# Nanobody variants against a putative peroxiredoxin

A lone tyrosine on a strand is the only aromatic residue at this site on a putative peroxiredoxin, which also takes in nearby loops and helices.

Target sequence: MATIKVGDAAPQGTFNYVPYSPELESGAACGIPVKLNIDEWKGKKVVLISVPGAFTPTCHVNHIPPYLEKFEEFKAKGVDVIAVLAANDAFVMSGWGRFLGFKDKILALSDTGAEWSKALGLTVDLSAVGFGTRTARYAIVLDDLKVKYLGVEPERGVTVSGAEAVLAAL

Starting nanobody: QVQLQESGGGLVQPGGSLRLSCAASGFIFSDLAMSWVRQAPGEGREWVSSISKEGGSTYYADSVKGRFTIARDNVKNTLYLLMDSLKSDDTAVYYCARLGGYTGEISWGQGTQVTVSS

Modelled complex:
């Protein structure tokens, strides 16, 4: 059950990620993880999508590709940043972003330990299937760090956290 | 307190048409985007269509594009789904969903059954 609601300020926190650069596409370089503090998004409209895991079927096939396909539509609606987060480490997220073709359009962030999502009340225990504690499936829109939209999936499937639902709500 | 009530479902032949309605109460309908979602027997819920709060932006799943039309009436607090050229794969319970509740909870109606059968 989420503890955050529309109108609230986003909780403080940091994410880890590998900044995109073209040489990473060769597969011979890994890059260096850096931190992204949520305060860097002051004054920005951010669409942030959480998935239980990089490369997992629903996340990889159904949930995230439409965000890339509709990237220009998000930009036309004034979105400054699109980011995907999961509890995977930054190297896994970097690899997943390269596989999906994110380049410099979508950030692939590690919510390491699911700590930021935990502050929202949005974690899921998937230890029974070998995943451990993960972030839930949700989409959140922040405008100057204030929550403008929150779509949490109550069960399997992509409904309120998908690109089109989020675009309708912008 | 939030209530969504779908209606307009029924049995229809392939190629036929239906209009679904969703009556909304308990919130300011014109402040929120809305969606239609469907669930076929034994399947998870599938997103069908979404519409912006003012009605200016509409979005459709590839499986229904060109056949379904989402609309809203913010005076009557009603969401619509106009379904044309229905196929057997459209058989499902259809739910309207309120997007962007305070805690991210989805508000659903009870659903209305659409059955496309020859």
């Amino acid at each position: 059950m989420a503890t955050i609601k529309v109108g609230d300020a986003a909780p403080q926190g940091t994410f880890n990620y590998v900044p995109y650069s073209p040489e990473l596409e060769s597969g011979a370089a890994c890059g260096i993880p850096v931190k992204l503090n949520i305060d860097e998004w002051k004054g920005k409209k951010v669409v942030l999508i959480s998935v239980p895991g990089a490369f997992t079927p629903t996340c990889h096939v159904n949930h995230i590709p439409p965000y890339l396909e509709k990237f220009e539509e998000f930009k036309a609606k004034g979105v400054d940043v699109i980011a995907v987060l999961a509890a995977n480490d930054a190297f896994v997220m970097s690899g997943w972003g390269r596989f999906l073709g994110f380049k410099d359009k979508i950030l692939a962030l590690s919510d390491t330990g699911a700590e930021w999502s935990k502050a929202l009340g949005l974690t899921v225990d998937l230890s029974a299937v070998g995943f451990g504690t993960r972030t839930a499936r949700y989409a959140i829109v922040l405008d100057d760090l204030k929550v403008k939209y929150l779509g949490v999936e109550p069960e399997r499937g992509v409904t309120v956290s998908g690109a089109e639902a989020v675009l309708a709500a912008l | 307190q939030v209530q969504l009530q779908e209606s307009g479902g029924g049995l229809v032949q392939p190629g036929g048409s239906l209009r679904l309605s969703c009556a909304a109460s308990g919130f300011i309908f014109s402040d929120l985007a809305m969606s239609w979602v469907r669930q076929a027997p034994g399947e998870g819920r599938e997103w069908v269509s979404s519409i912006s709060k003012e009605g200016g932006s509409t979005y459709y799943a590839d499986s229904v594009k060109g056949r379904f039309t989402i609309a809203r009436d913010n005076v009557k607090n009603t969401l619509y789904l106009l379904m044309d050229s229905l196929k057997s794969d459209d058989t499902a319970v259809y739910y309207c969903a309120r997007l962007g509740g305070y805690t991210g909870e989805i508000s659903w109606g009870q659903g209305t059954q659409v059955t496309v059968s020859s």

All structures and binding outcomes here are computed predictions, not measurements. Numbering is sequential along each chain and follows no antibody scheme.

The starting nanobody is the first working design. Its A33 lies against target A168 and A169, its L99 against target V160 and A165, and its framework R45 forms a salt bridge with target E155.

## 1. Positions 52 and 99

It would seem that S to I at position 52, with L to F at position 99, leaves predicted affinity far lower. Binder S52 in CDR2 only grazes target A168, while L99 in CDR3 rests on target V160 and A165. The variant has no reliable pose. Either larger side chain could crowd the interface, and their effects cannot be separated.

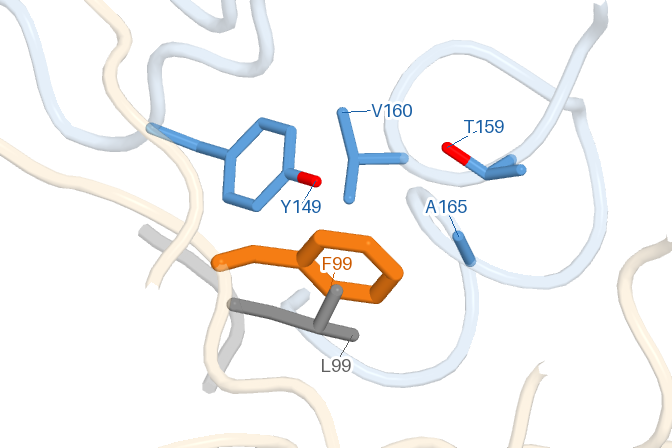
L to F at position 99, laid onto the earlier pose, with the old side chain gray, the new one orange and target Y149, T159, V160 and A165 blue. Only one of the repeated predictions is pictured each time, with dashes for its possible hydrogen bonds; only those that persist from model to model count as bonds in the text.

## 2. Position 32

Following L to Y at position 32, the target is predicted to be bound better than by the working design, and the change is kept. Neither side chain at this CDR1 position keeps contact with the target, so the effect may be indirect. Elsewhere, binder Q39 gains a hydrogen bond to target E155, and binder R45 a backbone bond to target R156. Binder I106 shifts from target P154 to G151, and binder G104 loses its backbone bond to target V152.

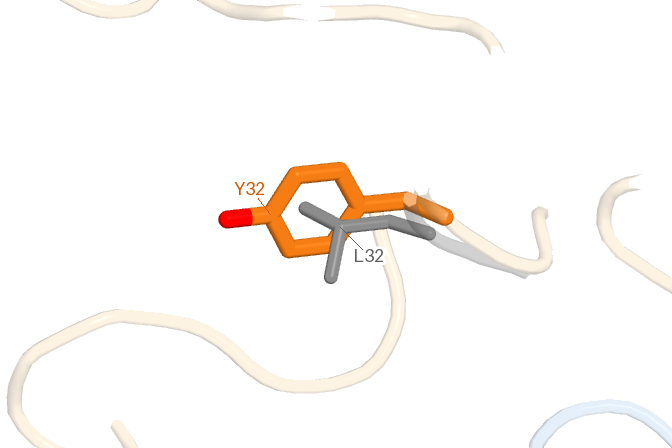
L to Y at position 32, with no target residue near enough to draw.

## 3. Position 100

The variant with G to L at position 100 has far weaker modelled binding than the working design. The CDR3 glycine brushes the target's tyrosine, Y149, and with leucine the binder cannot be placed confidently. There is probably too little room beside this strand for a bulky side chain.

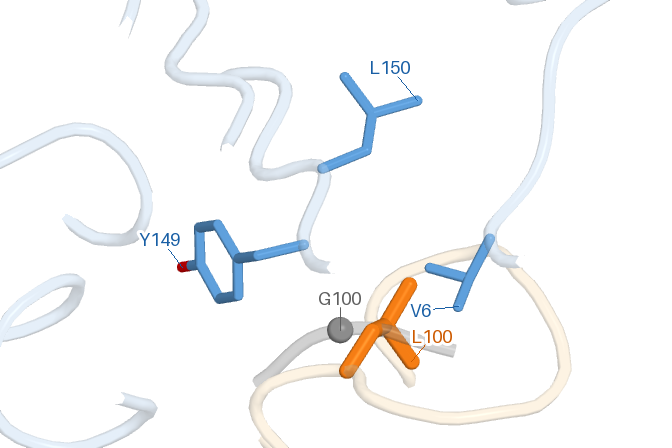
G to L at position 100, with target V6, Y149 and L150.

## 4. Position 104

Changing G to Y at position 104 appears to leave computed affinity much lower. The CDR3 glycine skims target L150, and the tyrosine makes only glancing contact with target K5 and L150. Binder Y59 also loses its hydrogen bond to target E73. The ring gains little packing and may disturb a loop shape that glycine allows.

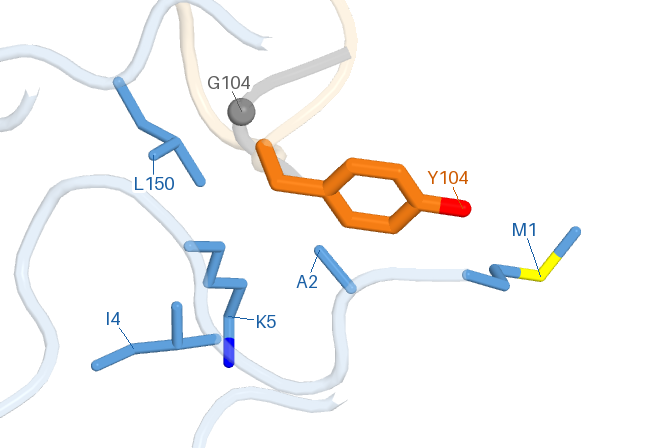
G to Y at position 104, with target M1, A2, I4, K5 and L150.

## 5. Position 33

After A to T at position 33, the target is expected to be bound far less well. The CDR1 alanine sits against A168 and A169 on a target helix, whereas threonine yields no dependable pose. Alanines let backbones approach closely, and a branched side chain plausibly prevents that fit.

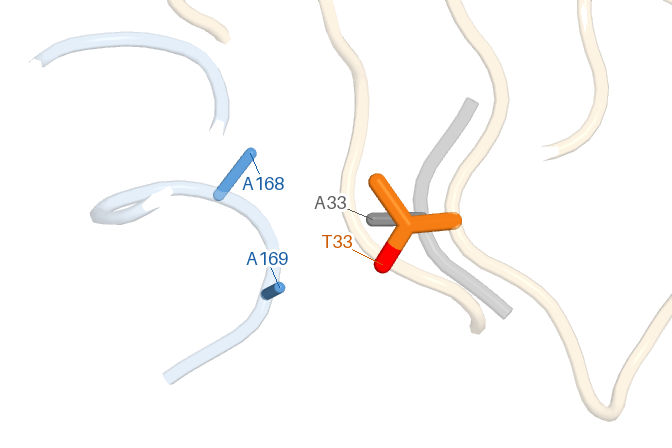
A to T at position 33, with target A168 and A169.

## 6. Position 33

For the variant with A to L at position 33, predicted binding is far weaker than the working design's. No credible pose replaces the alanine's fit against target A168 and A169. Since hydrophobic leucine and polar threonine both fare badly, size is a likelier cause than polarity.

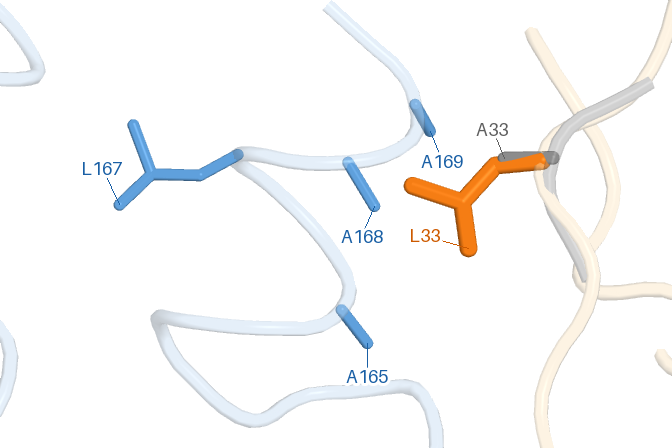
A to L at position 33, laid onto the earlier pose, with target A165, L167, A168 and A169.

## 7. Positions 54 and 103

Together, E to D at position 54 and T to G at position 103 seem to leave predicted affinity higher, and both enter the working design. Neither acid at CDR2 position 54 holds a target contact. In CDR3, T103 has no lasting contact either, and G103 just reaches target V6. Glycine might ease the loop's turn, but the contacts neither explain the gain nor assign it to one change.

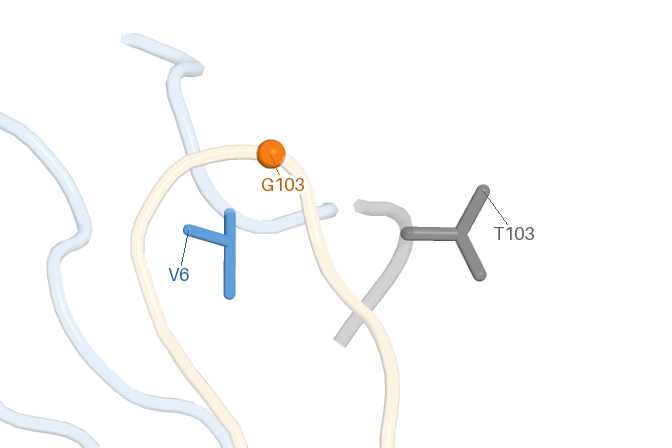
T to G at position 103 near target V6, with the old binder laid onto the new pose.

## 8. Position 100

Following G to S at position 100, the target is predicted to be bound more tightly, and serine is carried forward. Where glycine only brushes target Y149 and A169, serine lies against Y149 and hydrogen-bonds to the backbone of target L150. Binder L99 adds contact with target A169 and binder E105 with target K5, while binder I106 leaves target Y149. Serine seems small enough to fit where leucine does not, and its hydroxyl suits an exposed strand backbone.

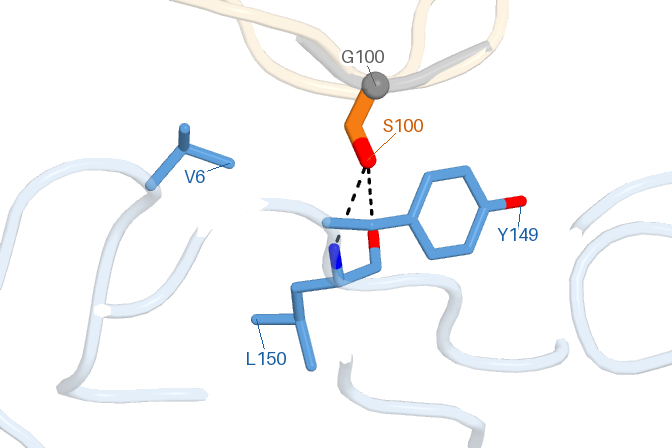
G to S at position 100, with target V6, Y149 and L150.

## 9. Position 100

The variant assessed here has S to P at position 100, and its computed binding is weaker than the working design's. Proline presses against target Y149 and L150 but gives up the hydrogen bond to L150. It has no donor and constrains the backbone, and the added packing apparently does not compensate.

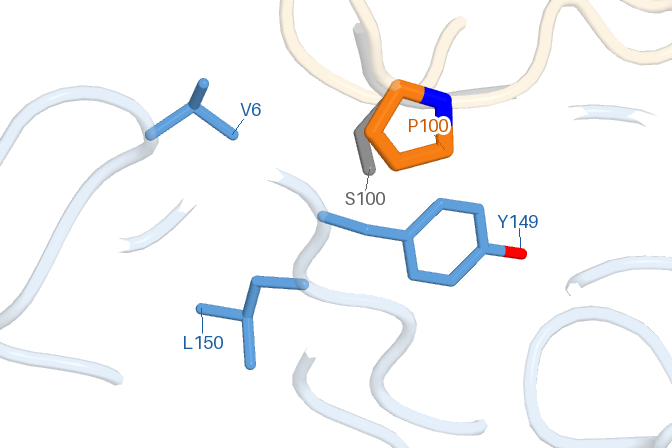
S to P at position 100, with target V6, Y149 and L150.

## 10. Position 106

It would seem that I to V at position 106 leaves predicted affinity about where it was. The CDR3 isoleucine touches target G151 and V160, while the shorter valine keeps only V160. That suggests the reach to G151 matters little. The working design retains isoleucine.

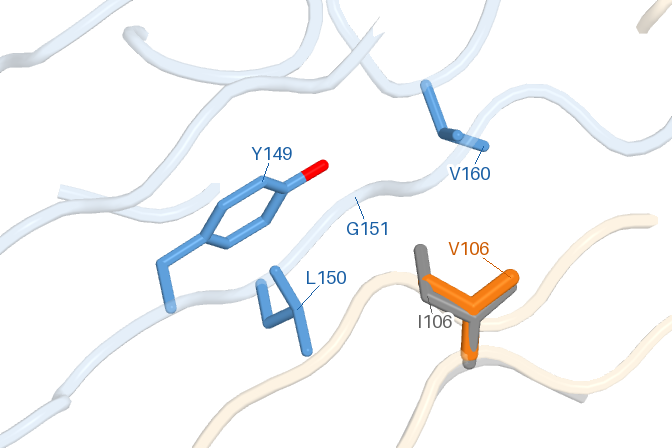
I to V at position 106, with target Y149, L150, G151 and V160.

## 11. Positions 33 and 105

With A to V at position 33 and E to W at position 105, the target is expected to be bound far more weakly. In the working design, A33 meets target A168 and A169, and CDR3 E105 lies along target K5 and V6, bonding to the V6 backbone. The variant's pose is uncertain. Crowding by valine would match the other changes at position 33, though tryptophan may contribute.

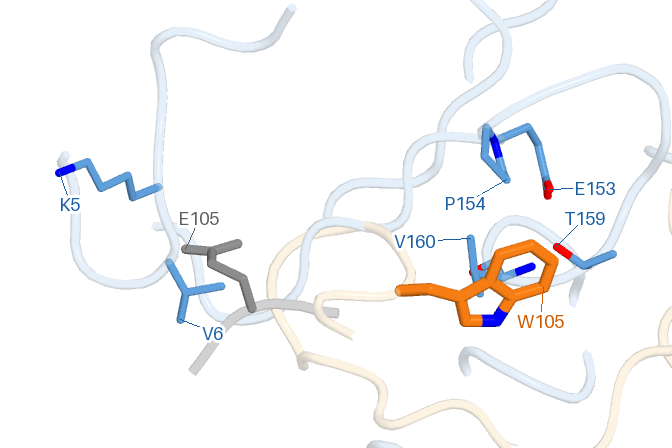
E to W at position 105, laid onto the earlier pose, with target residues including K5, V6 and P154.

## 12. Positions 51 and 99

The variant combining I to W at position 51 with L to I at position 99 has much weaker modelled binding. Binder I51 in CDR2 scarcely meets target A168, whereas binder L99 spans target V160, A165 and A169. No trustworthy pose remains. Tryptophan's bulk or isoleucine's branching near the backbone could be responsible, but neither is tested alone.

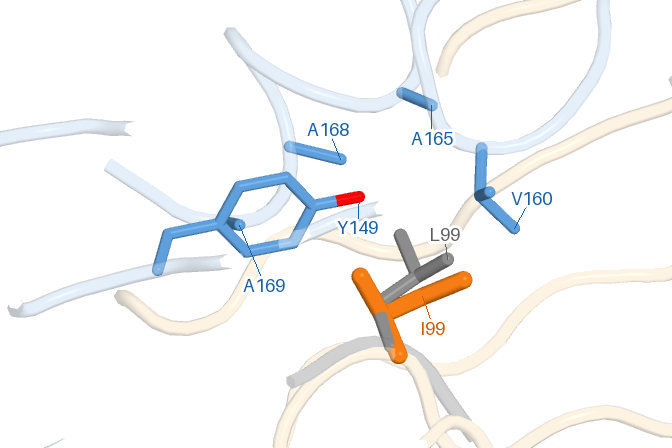
L to I at position 99, with target Y149, V160, A165, A168 and A169.

## 13. Position 99

Changing L to G at position 99 appears to leave computed affinity far lower. Packing against target V160, A165 and A169 gives way to a faint touch on Y149. Binder E105 loses its contact with target K5 and its bond to V6, and binder G42 its backbone bond to target R156. Leucine probably anchors CDR3 on this hydrophobic patch and steadies contacts farther away.

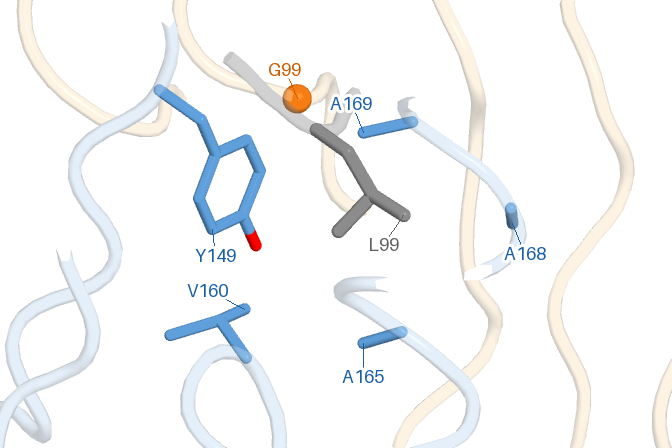
L to G at position 99, with target Y149, V160, A165, A168 and A169.

## 14. Positions 35 and 104

Following S to W at position 35 and G to F at position 104, the target is predicted to be bound far worse. Binder S35 in CDR1 lightly touches target A165, as binder G104 does target V6. With both aromatics, no convincing pose emerges. The result echoes tyrosine at position 104, although either ring could be the cause.

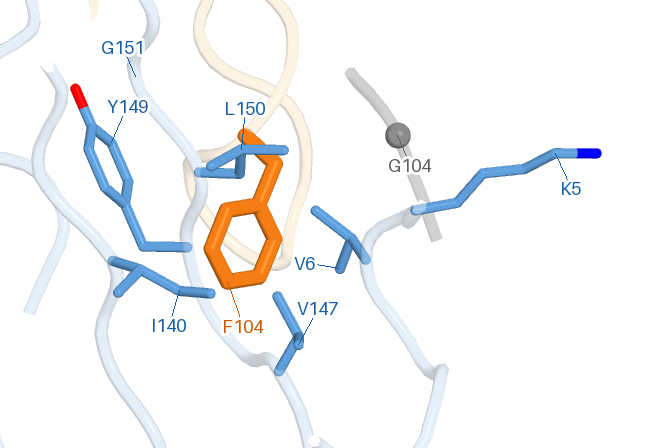
G to F at position 104, laid onto the earlier pose, with target residues including K5, V6, Y149 and L150.

## 15. Position 105

For the variant with E to Q at position 105, modelled binding is on par with the working design's. Glutamine preserves the packing against target K5 and V6 and the hydrogen bond to the V6 backbone. Shape and hydrogen bonding thus seem to matter more than charge, despite the nearby lysine. Glutamate stays.

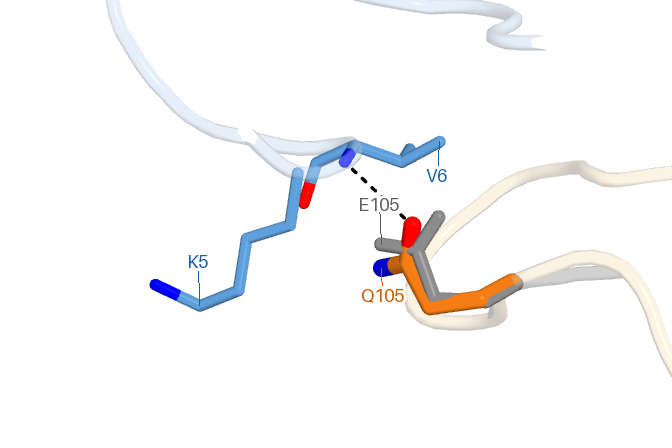
E to Q at position 105, with target K5 and V6.

## 16. Positions 53 and 100

It would seem that K to A at position 53, with S to G at position 100, leaves predicted affinity far lower. Either residue at CDR2 position 53 only grazes target A168. Glycine loses the bond to target L150 and most contact with Y149. Binder L99 also leaves target A169, and binder E105 loses its packing on target K5 and its bond to V6. This largely reverses variant 8, implicating glycine, though a cost from alanine is not excluded.

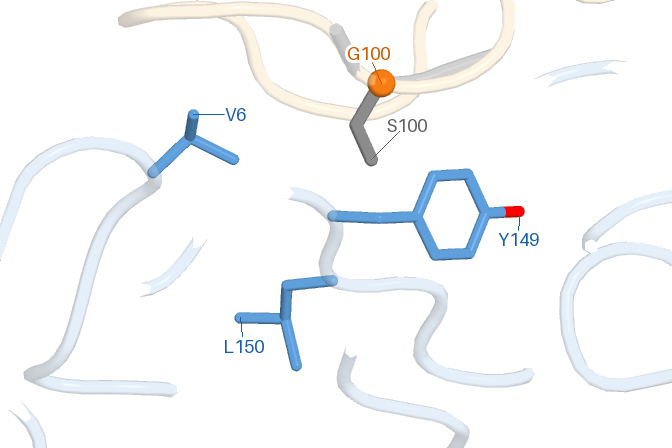
S to G at position 100, with target V6, Y149 and L150.

## The final design and what the target favors

The best design is variant 8, predicted to bind far better than the start, with a confidently modelled interface. It carries L to Y at position 32, E to D at position 54, G to S at position 100 and T to G at position 103.

Final sequence: QVQLQESGGGLVQPGGSLRLSCAASGFIFSDYAMSWVRQAPGEGREWVSSISKDGGSTYYADSVKGRFTIARDNVKNTLYLLMDSLKSDDTAVYYCARLSGYGGEISWGQGTQVTVSS

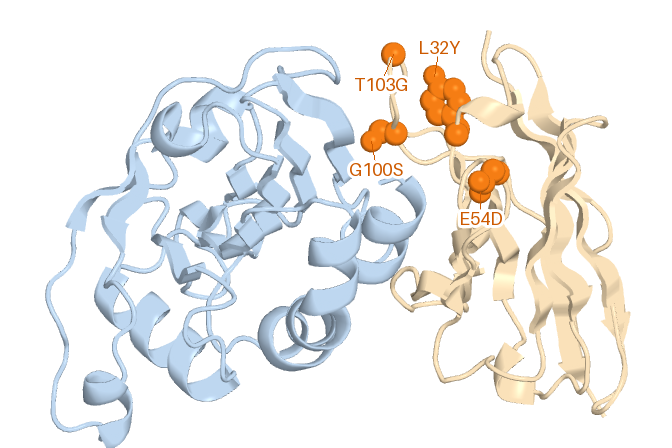
The final complex, with the target pale blue, the binder pale orange and side chains that differ from the start as orange spheres.

The predictions favor alanine at binder position 33 against target A168 and A169, leucine at 99 across target V160, A165 and A169, and a small hydrogen-bonding serine at 100 beside target Y149 and L150. Binder position 105 accepts glutamate or glutamine, 106 accepts isoleucine or valine, and tyrosine is preferred to leucine at 32.

Around these, binder Q39, G42 and R45 make polar contacts with target E155 and R156, while binder V37, W47, Y59 and W108 supply packing, though no variant tests these positions. The predictions argue against enlarging binder A33, removing the side chain of L99, placing leucine or proline at 100, or putting an aromatic ring at 104. On this target, a light contact is a poor guide to spare room.